# Designing a nanobody against a Spo0A C-terminal domain protein

The target is the sporulation initiation factor Spo0A C-terminal domain-containing protein from Cuneatibacter sp. NSJ-177.

Target sequence: MYTKLVKSVILRIAGRPTAIGYRQLTKAVTLVYQSGGTDRNLTTVIYPQIAEEMGSTPQTVARNIARAVEDCWEHGDRKNLEGIARRRLNEKPSPGELIYYIYQYCADMLDGRIKQ

Starting nanobody, numbered sequentially along the chain: QVQLVESGGGLVQAGGSLRLSCAASGYTFSNFWVGWYRQAPGKERELVAGILISGGSIYYADSVKGRFTISRDNAKNTVYLQMNSLKPEDTAVYYCAALDLNRLGQFYWGQGTQVTVSS

Here is the predicted structure of the unmutated complex.
Amino acid sequence: MYTKLVKSVILRIAGRPTAIGYRQLTKAVTLVYQSGGTDRNLTTVIYPQIAEEMGSTPQTVARNIARAVEDCWEHGDRKNLEGIARRRLNEKPSPGELIYYIYQYCADMLDGRIKQ
Amino acid sequence: QVQLVESGGGLVQAGGSLRLSCAASGYTFSNFWVGWYRQAPGKERELVAGILISGGSIYYADSVKGRFTISRDNAKNTVYLQMNSLKPEDTAVYYCAALDLNRLGQFYWGQGTQVTVSS
């Protein structure tokens, strides 16, 4: 359920999705959820784990996710991006910020923490 | 905008069955996640079952797997929770909640329906 919800959310913020960058973004969010909800160690833990699973490098994973974040900002639905962030956004979020926004939004929904 | 109305709660003996309904008014479920949550006295609200309307993906909490079935009737704009083999520990207020996946800031709760399972 969590991963499928994350994919559905990503489809609503993506502009011109490339399969690999958004796929790696989905994996990053899922790994943060499995680790108890922190995005600490993106470069030392999360990206290397995705790279190993997908036969890539941590640097390539970081680039692909950064391109996905840029696509969300430049070509995606800004209202939906602000919906998952639950605030106005004055500038493009970092990859870590976007991963956290998606994680927290989906986790809060499944845990029943989003109120009327 | 969106209003959710739960029904089907009540008092039932252990081993019995109930069917909860969650009907939406004012629009049609299209790209929604719909979940049944419950809250017993003194406990935190927990997700019991959920469904992604467009994709049909279904979730059950381990405590209800095999006993509860979530389903939908898109023509009636309604989501159901069939609860079989009810236990006293299933006693709670059951809430329907819906997330509009086309407007990610929009999340809706019903008012809740009481389910009481006597031993």

Every structure and binding verdict here is computed, not measured.

## W33F and N102V

Q: The binder's W33, in CDR1, rests on target M109 and L110, while N102, in CDR3, hydrogen-bonds to target R12. Are W33F and N102V together positive, negative or null for predicted affinity?

A: Strongly positive, most likely, and this candidate becomes the incumbent. F33 touches target M1 and M109, while V102 leans on R12 and makes a backbone hydrogen bond to N80. The smaller ring may fit better, but the pair alone cannot assign credit.

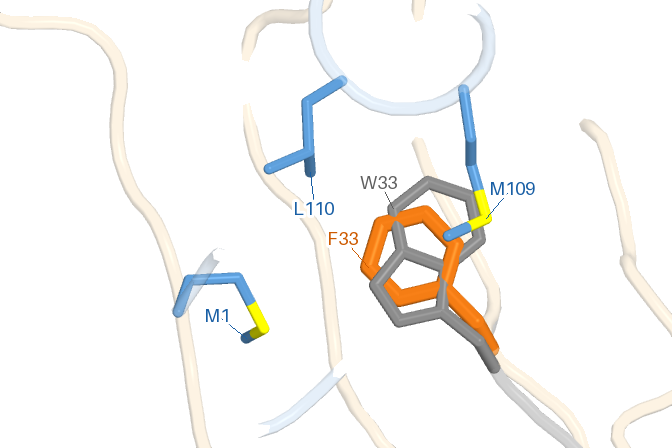
W33F beside target M1, M109 and L110, with the old side chain gray, the new one orange and target residues blue. Throughout, dashed lines are the polar contacts of just the one model drawn; the text counts only contacts that most of the models share.

## L104I

Q: CDR3's L104 nestles among target V9, R12, N80, I84 and Y105, its backbone bonded to N80. Would L104I tighten or loosen the modelled grip?

A: Loosen it. Isoleucine keeps most contacts and adds target G83, but loses V9. Branching closer to the backbone may suit this pocket less well.

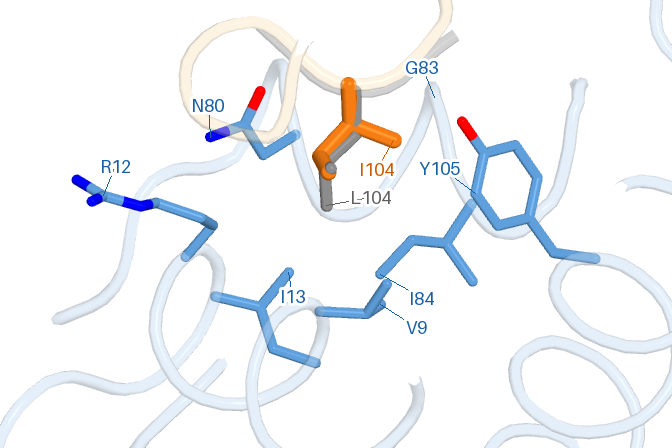
L104I among target V9, R12, N80, G83 and I84.

## G50P

Q: G50, in CDR2, only grazes target M1. Should we expect G50P to boost binding?

A: No, expect a steep decline. Proline makes no lasting contact, and the binder's L52 loses target M1. The rigid ring may distort the strand leading into CDR2.

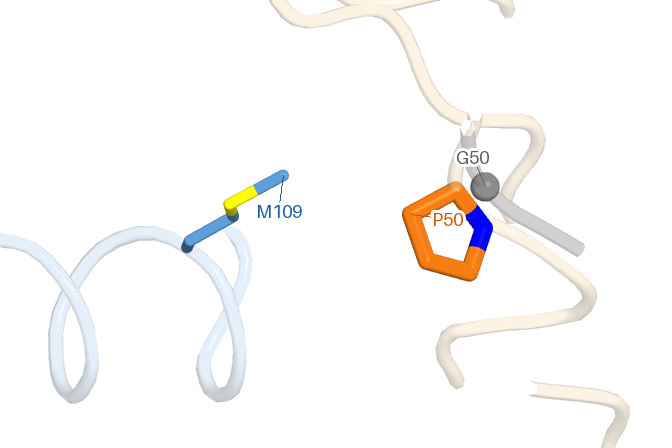
G50P near target M109, with the old binder laid onto the new pose.

## L52V and Y59G

Q: In CDR2, L52 lies against target M1 and K4, and Y59 against M1. Any binding penalty from L52V with Y59G?

A: Yes, a penalty is predicted. Both replacements merely brush M1, and the binder's S57 loses its hydrogen bond to target K4. The smaller side chains probably leave this patch poorly covered, though their separate costs are unknown.

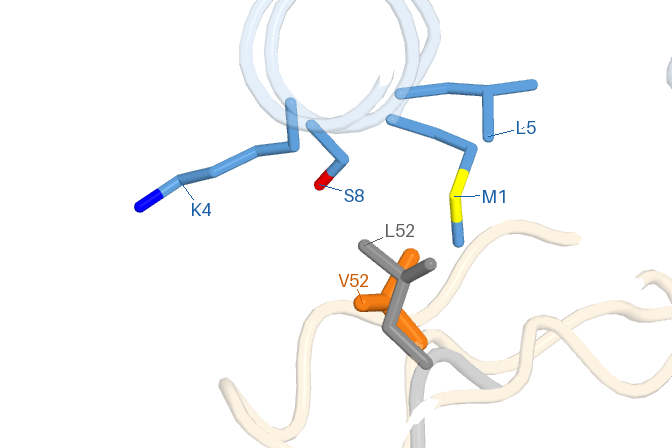
L52V near target M1, K4, L5 and S8.

## G105P

Q: The binder's G105, in CDR3, makes a backbone hydrogen bond to target Y105. How would binding shift with G105P?

A: It would likely weaken sharply, and no reliable pose emerges. Proline lacks a backbone NH and restricts the loop's shape, either of which could disrupt the fit.

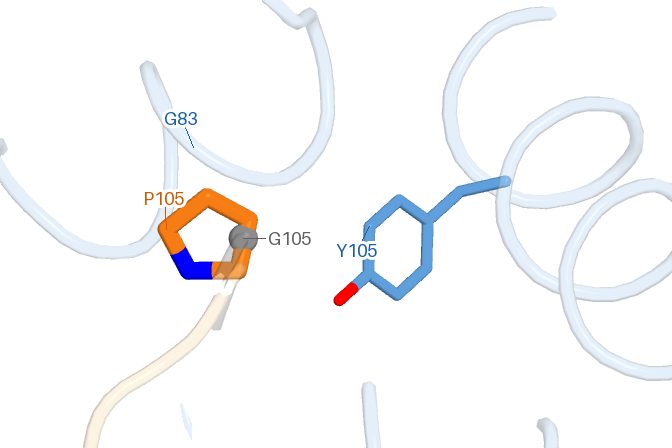
G105P beside target G83 and Y105.

## V102D

Q: The binder's V102 touches target R12 and bonds to N80 through its backbone. True or false: V102D would cost some binding.

A: True, with a large predicted loss. Aspartate forms a salt bridge with R12, but the N80 bond disappears, as does the bond from binder S57 to target K4. The ion pair may not repay the cost of stripping water from a charge.

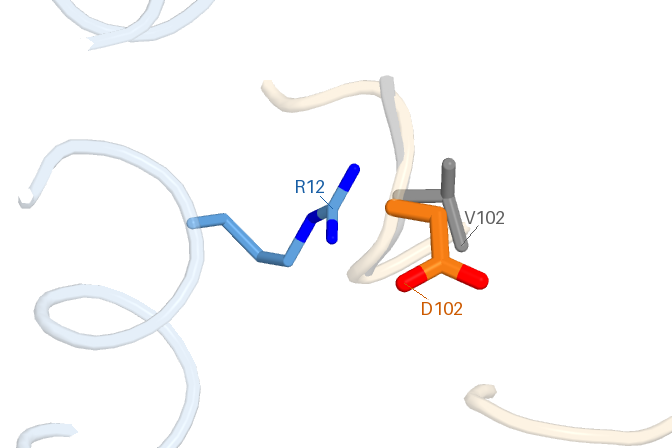
V102D beside target R12.

## F29L

Q: F29, in CDR1, has no persistent contact with the target. How does F29L rate for affinity: positive, negative or null?

A: Positive, by prediction, so this candidate is the new incumbent. Leucine makes no lasting contact either, leaving the gain unexplained by the interface.

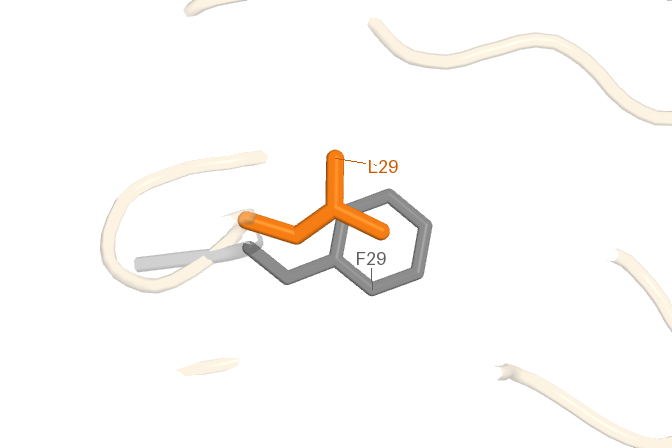
F29L, with no target residue close enough to be drawn.

## L99K and V102N

Q: CDR3's L99 sits against target Y105 and M109, while V102 contacts R12 and N80. Would L99K with V102N tighten or loosen the hold?

A: Loosen it greatly, according to the model, which finds no convincing pose. A charged lysine on a hydrophobic patch is the likelier cause, since the starting design docked with N102.

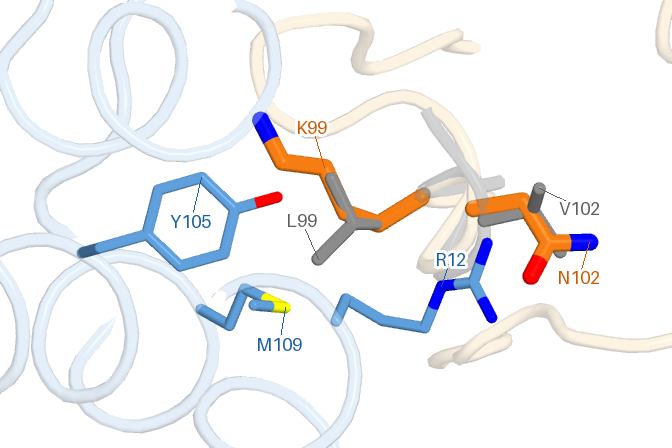
L99K and V102N near target R12, Y105 and M109.

## L99F

Q: The binder's L99 still contacts target Y105 and M109. Should we expect a boost from L99F?

A: Yes, a large boost is likely, and the candidate takes over as incumbent. F99 spans target M109 and I114, perhaps covering this hydrophobic surface more fully. Elsewhere, binder F33 reaches target L110, binder R103 forms a salt bridge with target D77, and binder W109 shifts its packing from target I114 to G112.

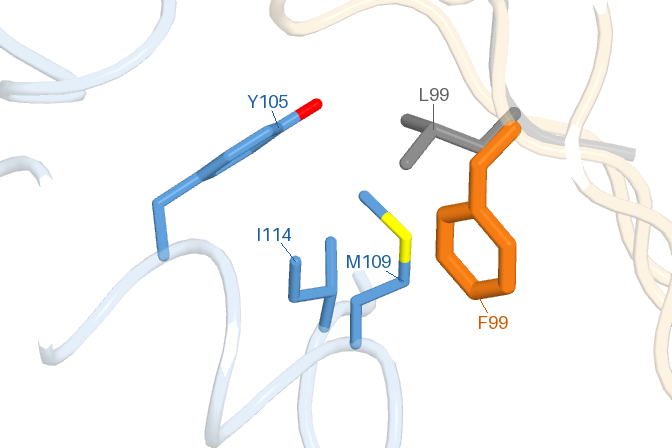
L99F beside target Y105, M109 and I114.

## L104Q

Q: The binder's L104 fills the pocket lined by target V9, R12, N80 and I84. Does L104Q carry a binding penalty?

A: Yes, a heavy one is predicted, with no trustworthy pose. Glutamine is similar in size, but its polar amide probably finds too few partners in a partly greasy pocket.

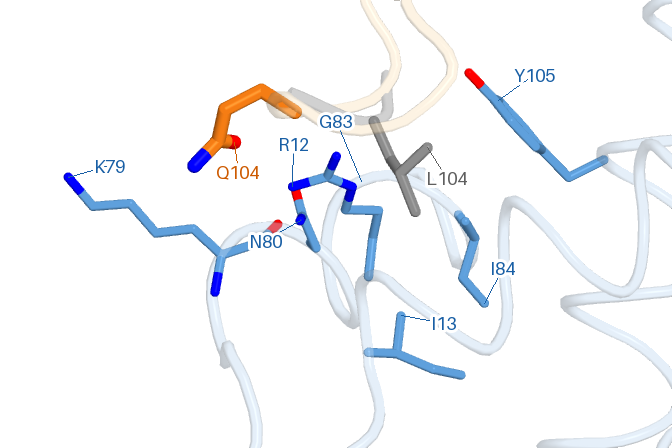
L104Q near target R12, N80, I84 and Y105, with the variant laid onto the earlier design's pose.

## F99D and L104F

Q: The binder's F99 covers target M109 and I114, and L104 occupies the V9 and I84 pocket. How would binding respond to F99D with L104F?

A: It would likely weaken a great deal. The pose shifts: D99 hydrogen-bonds to target Y105, and F104 lands on target E82, R86, R87 and R88. Binder F33 and L52 both lose target M1. Altering two hydrophobic anchors at once may undo the original docking.

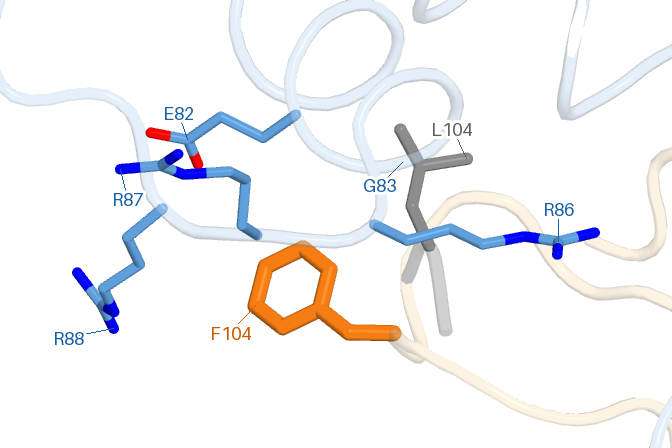
L104F near target E82, R86, R87 and R88, with the old binder laid onto the new pose.

## L101E

Q: CDR3's L101 touches target L5 and makes a backbone hydrogen bond to R12. True or false: L101E would sacrifice binding.

A: True, and the computed loss is large. Glutamate gains a salt bridge with R12 but gives up both original interactions, and binder G105 loses its bond to target Y105. As at position 102, an acid beside R12 seems a poor trade.

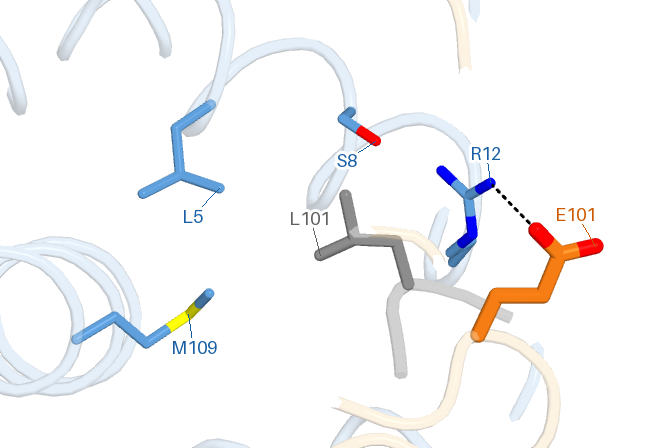
L101E among target L5, S8, R12 and M109.

## G50S and F107L

Q: The binder's G50 skims target M1, while CDR3's F107 stretches across target I114, K115 and Q116. Are G50S and F107L jointly positive, negative or null for affinity?

A: Very negative, most likely. S50 still hardly meets M1, L107 retains only I114, and the salt bridge to target D77 goes. Leucine may cover too little of the target's tail, or serine may crowd the binder's own structure.

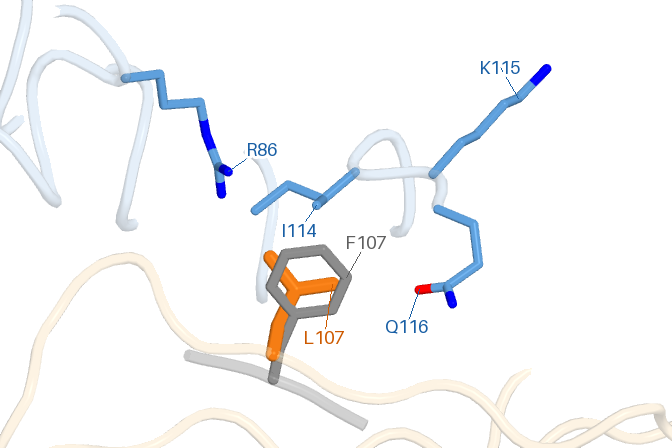
F107L beside target R86, I114, K115 and Q116.

## R103E

Q: CDR3's R103 forms a salt bridge with target D77. Would R103E tighten or loosen the predicted grip?

A: Loosen it. The bridge is gone, and glutamate only brushes target N80. A negative charge is presumably unwelcome near D77.

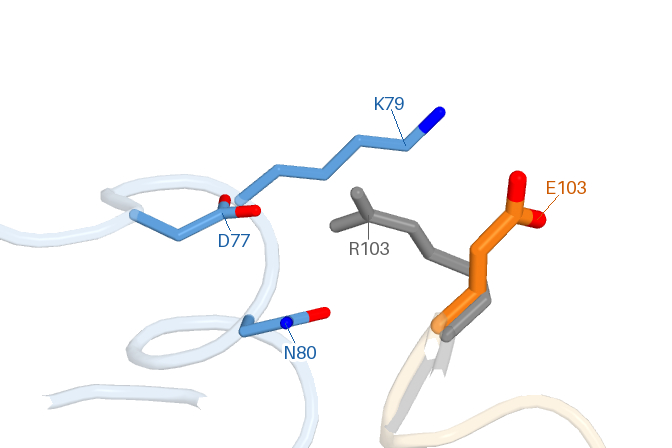
R103E near target D77, K79 and N80.

## F99I and L104F

Q: The binder's F99 contacts target M109 and I114, while L104 sits in its pocket, backbone bonded to N80. Should F99I with L104F boost binding?

A: No, expect a major decline. I99 reaches only M109. F104 stays in the pocket and adds target G83 and Y105, but the backbone bonds to N80 and R12 and the D77 bridge vanish. The ring may push CDR3 out of place, though either substitution could contribute.

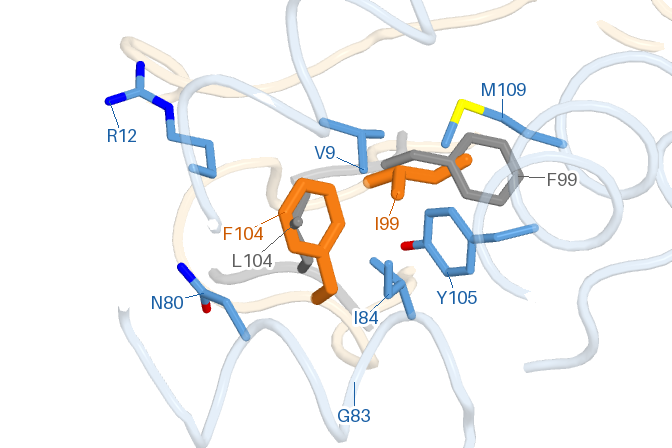
L104F and F99I among target V9, R12, N80, I84, Y105 and M109.

## F99Y and V102R

Q: The binder's F99 lies over target M109 and I114, and V102's backbone bonds to target N80. Any penalty from F99Y with V102R?

A: Yes, a severe one in the model. Y99 keeps M109 and hydrogen-bonds to target Y105, but loses I114. R102 drops the N80 bond and scarcely touches target R12, and the D77 bridge breaks. Repulsion between the arginines and a poorly placed hydroxyl are both plausible causes.

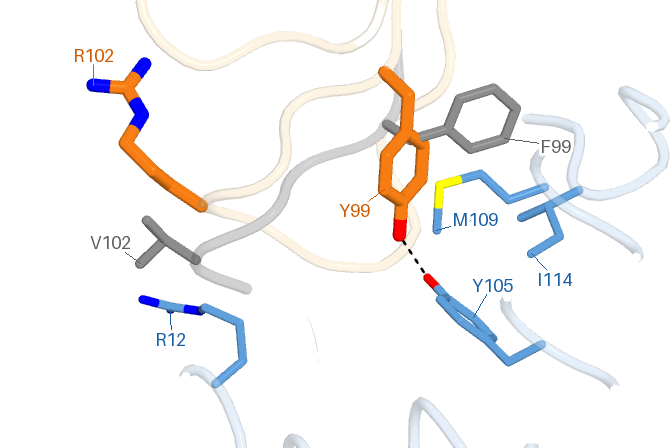
F99Y and V102R near target R12, Y105, M109 and I114.

## S57Q

Q: CDR2's S57 hydrogen-bonds to target K4. How would binding shift if the binder took on S57Q?

A: It would probably not shift, and the incumbent stays. Glutamine rests against K4 instead, suggesting that this hydrogen bond is replaceable.

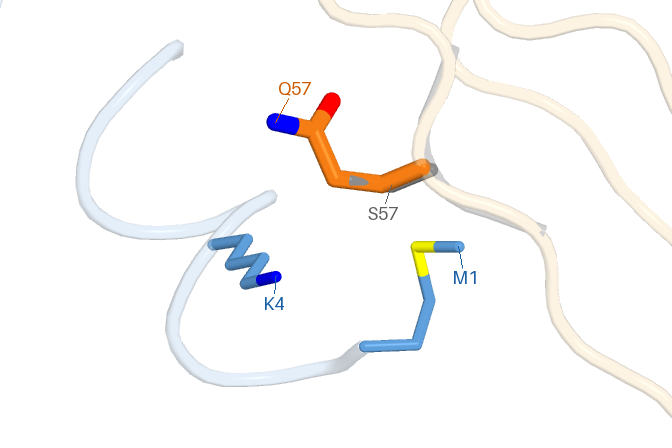
S57Q beside target M1 and K4.

## V102N

Q: The binder's V102 holds target N80 through its backbone. True or false: V102N alone would cost some binding.

A: False; predicted binding is about the same, and the incumbent stands. Asparagine keeps the N80 bond, although binder L101 loses its bond to target R12 and the D77 bridge lapses. This points to W33F behind the first gain and L99K behind its pair's loss, though the backgrounds differ.

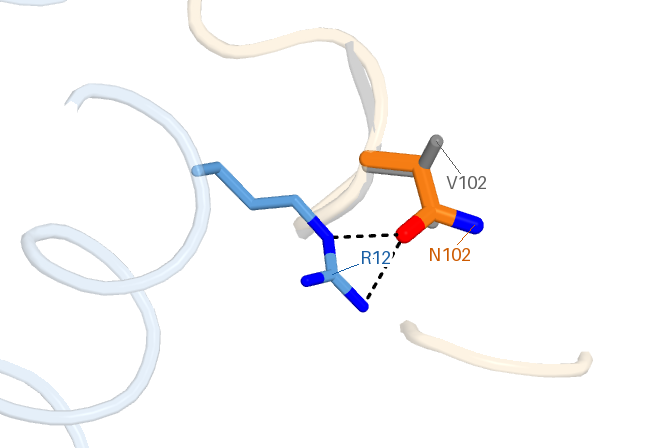
V102N beside target R12.

## F33G

Q: The binder's F33 now contacts target M1, L5, M109 and L110. Is F33G positive, negative or null for affinity?

A: Deeply negative, most likely, and no dependable pose is found. Removing the ring probably leaves a hollow where these hydrophobic side chains meet.

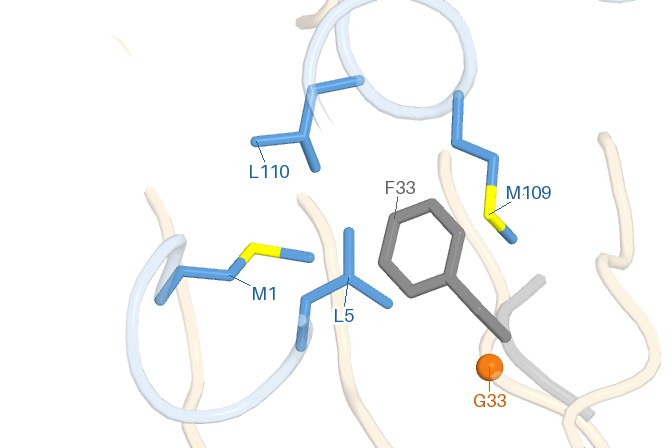
F33G among target M1, L5, M109 and L110.

## The final design

The best design carries F29L, W33F, L99F and N102V. It has a confidently modelled interface and is predicted to bind far better than the start.

Final sequence: QVQLVESGGGLVQAGGSLRLSCAASGYTLSNFFVGWYRQAPGKERELVAGILISGGSIYYADSVKGRFTISRDNAKNTVYLQMNSLKPEDTAVYYCAAFDLVRLGQFYWGQGTQVTVSS

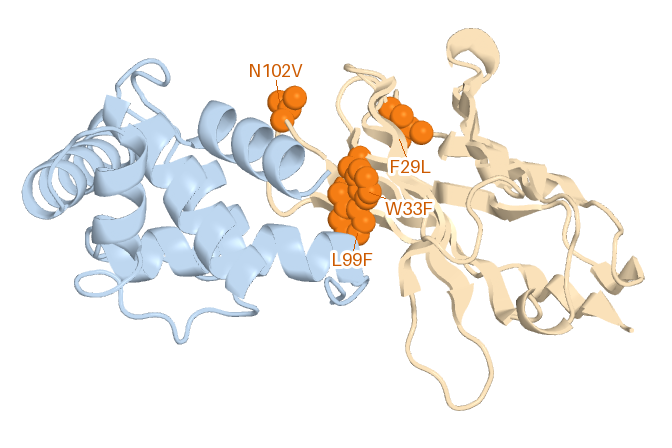
The final complex, with the target pale blue, the binder pale orange and side chains that differ from the start as orange spheres.

## What this target wants

The predictions favor hydrophobic anchors of the right shape. Phenylalanine at binder position 33 covers target M1, L5, M109 and L110, and another at 99 bridges M109 and I114. Leucine is preferred at 104, in the V9 and I84 pocket, and at 101, against L5. Leucine at 29 also helps, for reasons the contacts do not show.

Around this core, the models support keeping binder L52 and Y59 over target M1 and F107 along the target's tail, although these were changed only in pairs. The framework's Y37, L47 and W109 contact the target stretch from M109 to I114, but were never varied.

CDR3 appears to need its backbone bonds to target N80 and Y105, so the predictions favor glycine at binder position 105 and a small neutral residue, valine or asparagine, at 102. Arginine beats glutamate at 103, facing target D77, while 57 accepts serine or glutamine.

The predictions argue against proline at 50 or 105, stripping the ring from 33, and polar or charged replacements for the hydrophobic anchors. They also discourage acids at 101 or 102: each forms a salt bridge with target R12, yet each is modelled to bind far worse.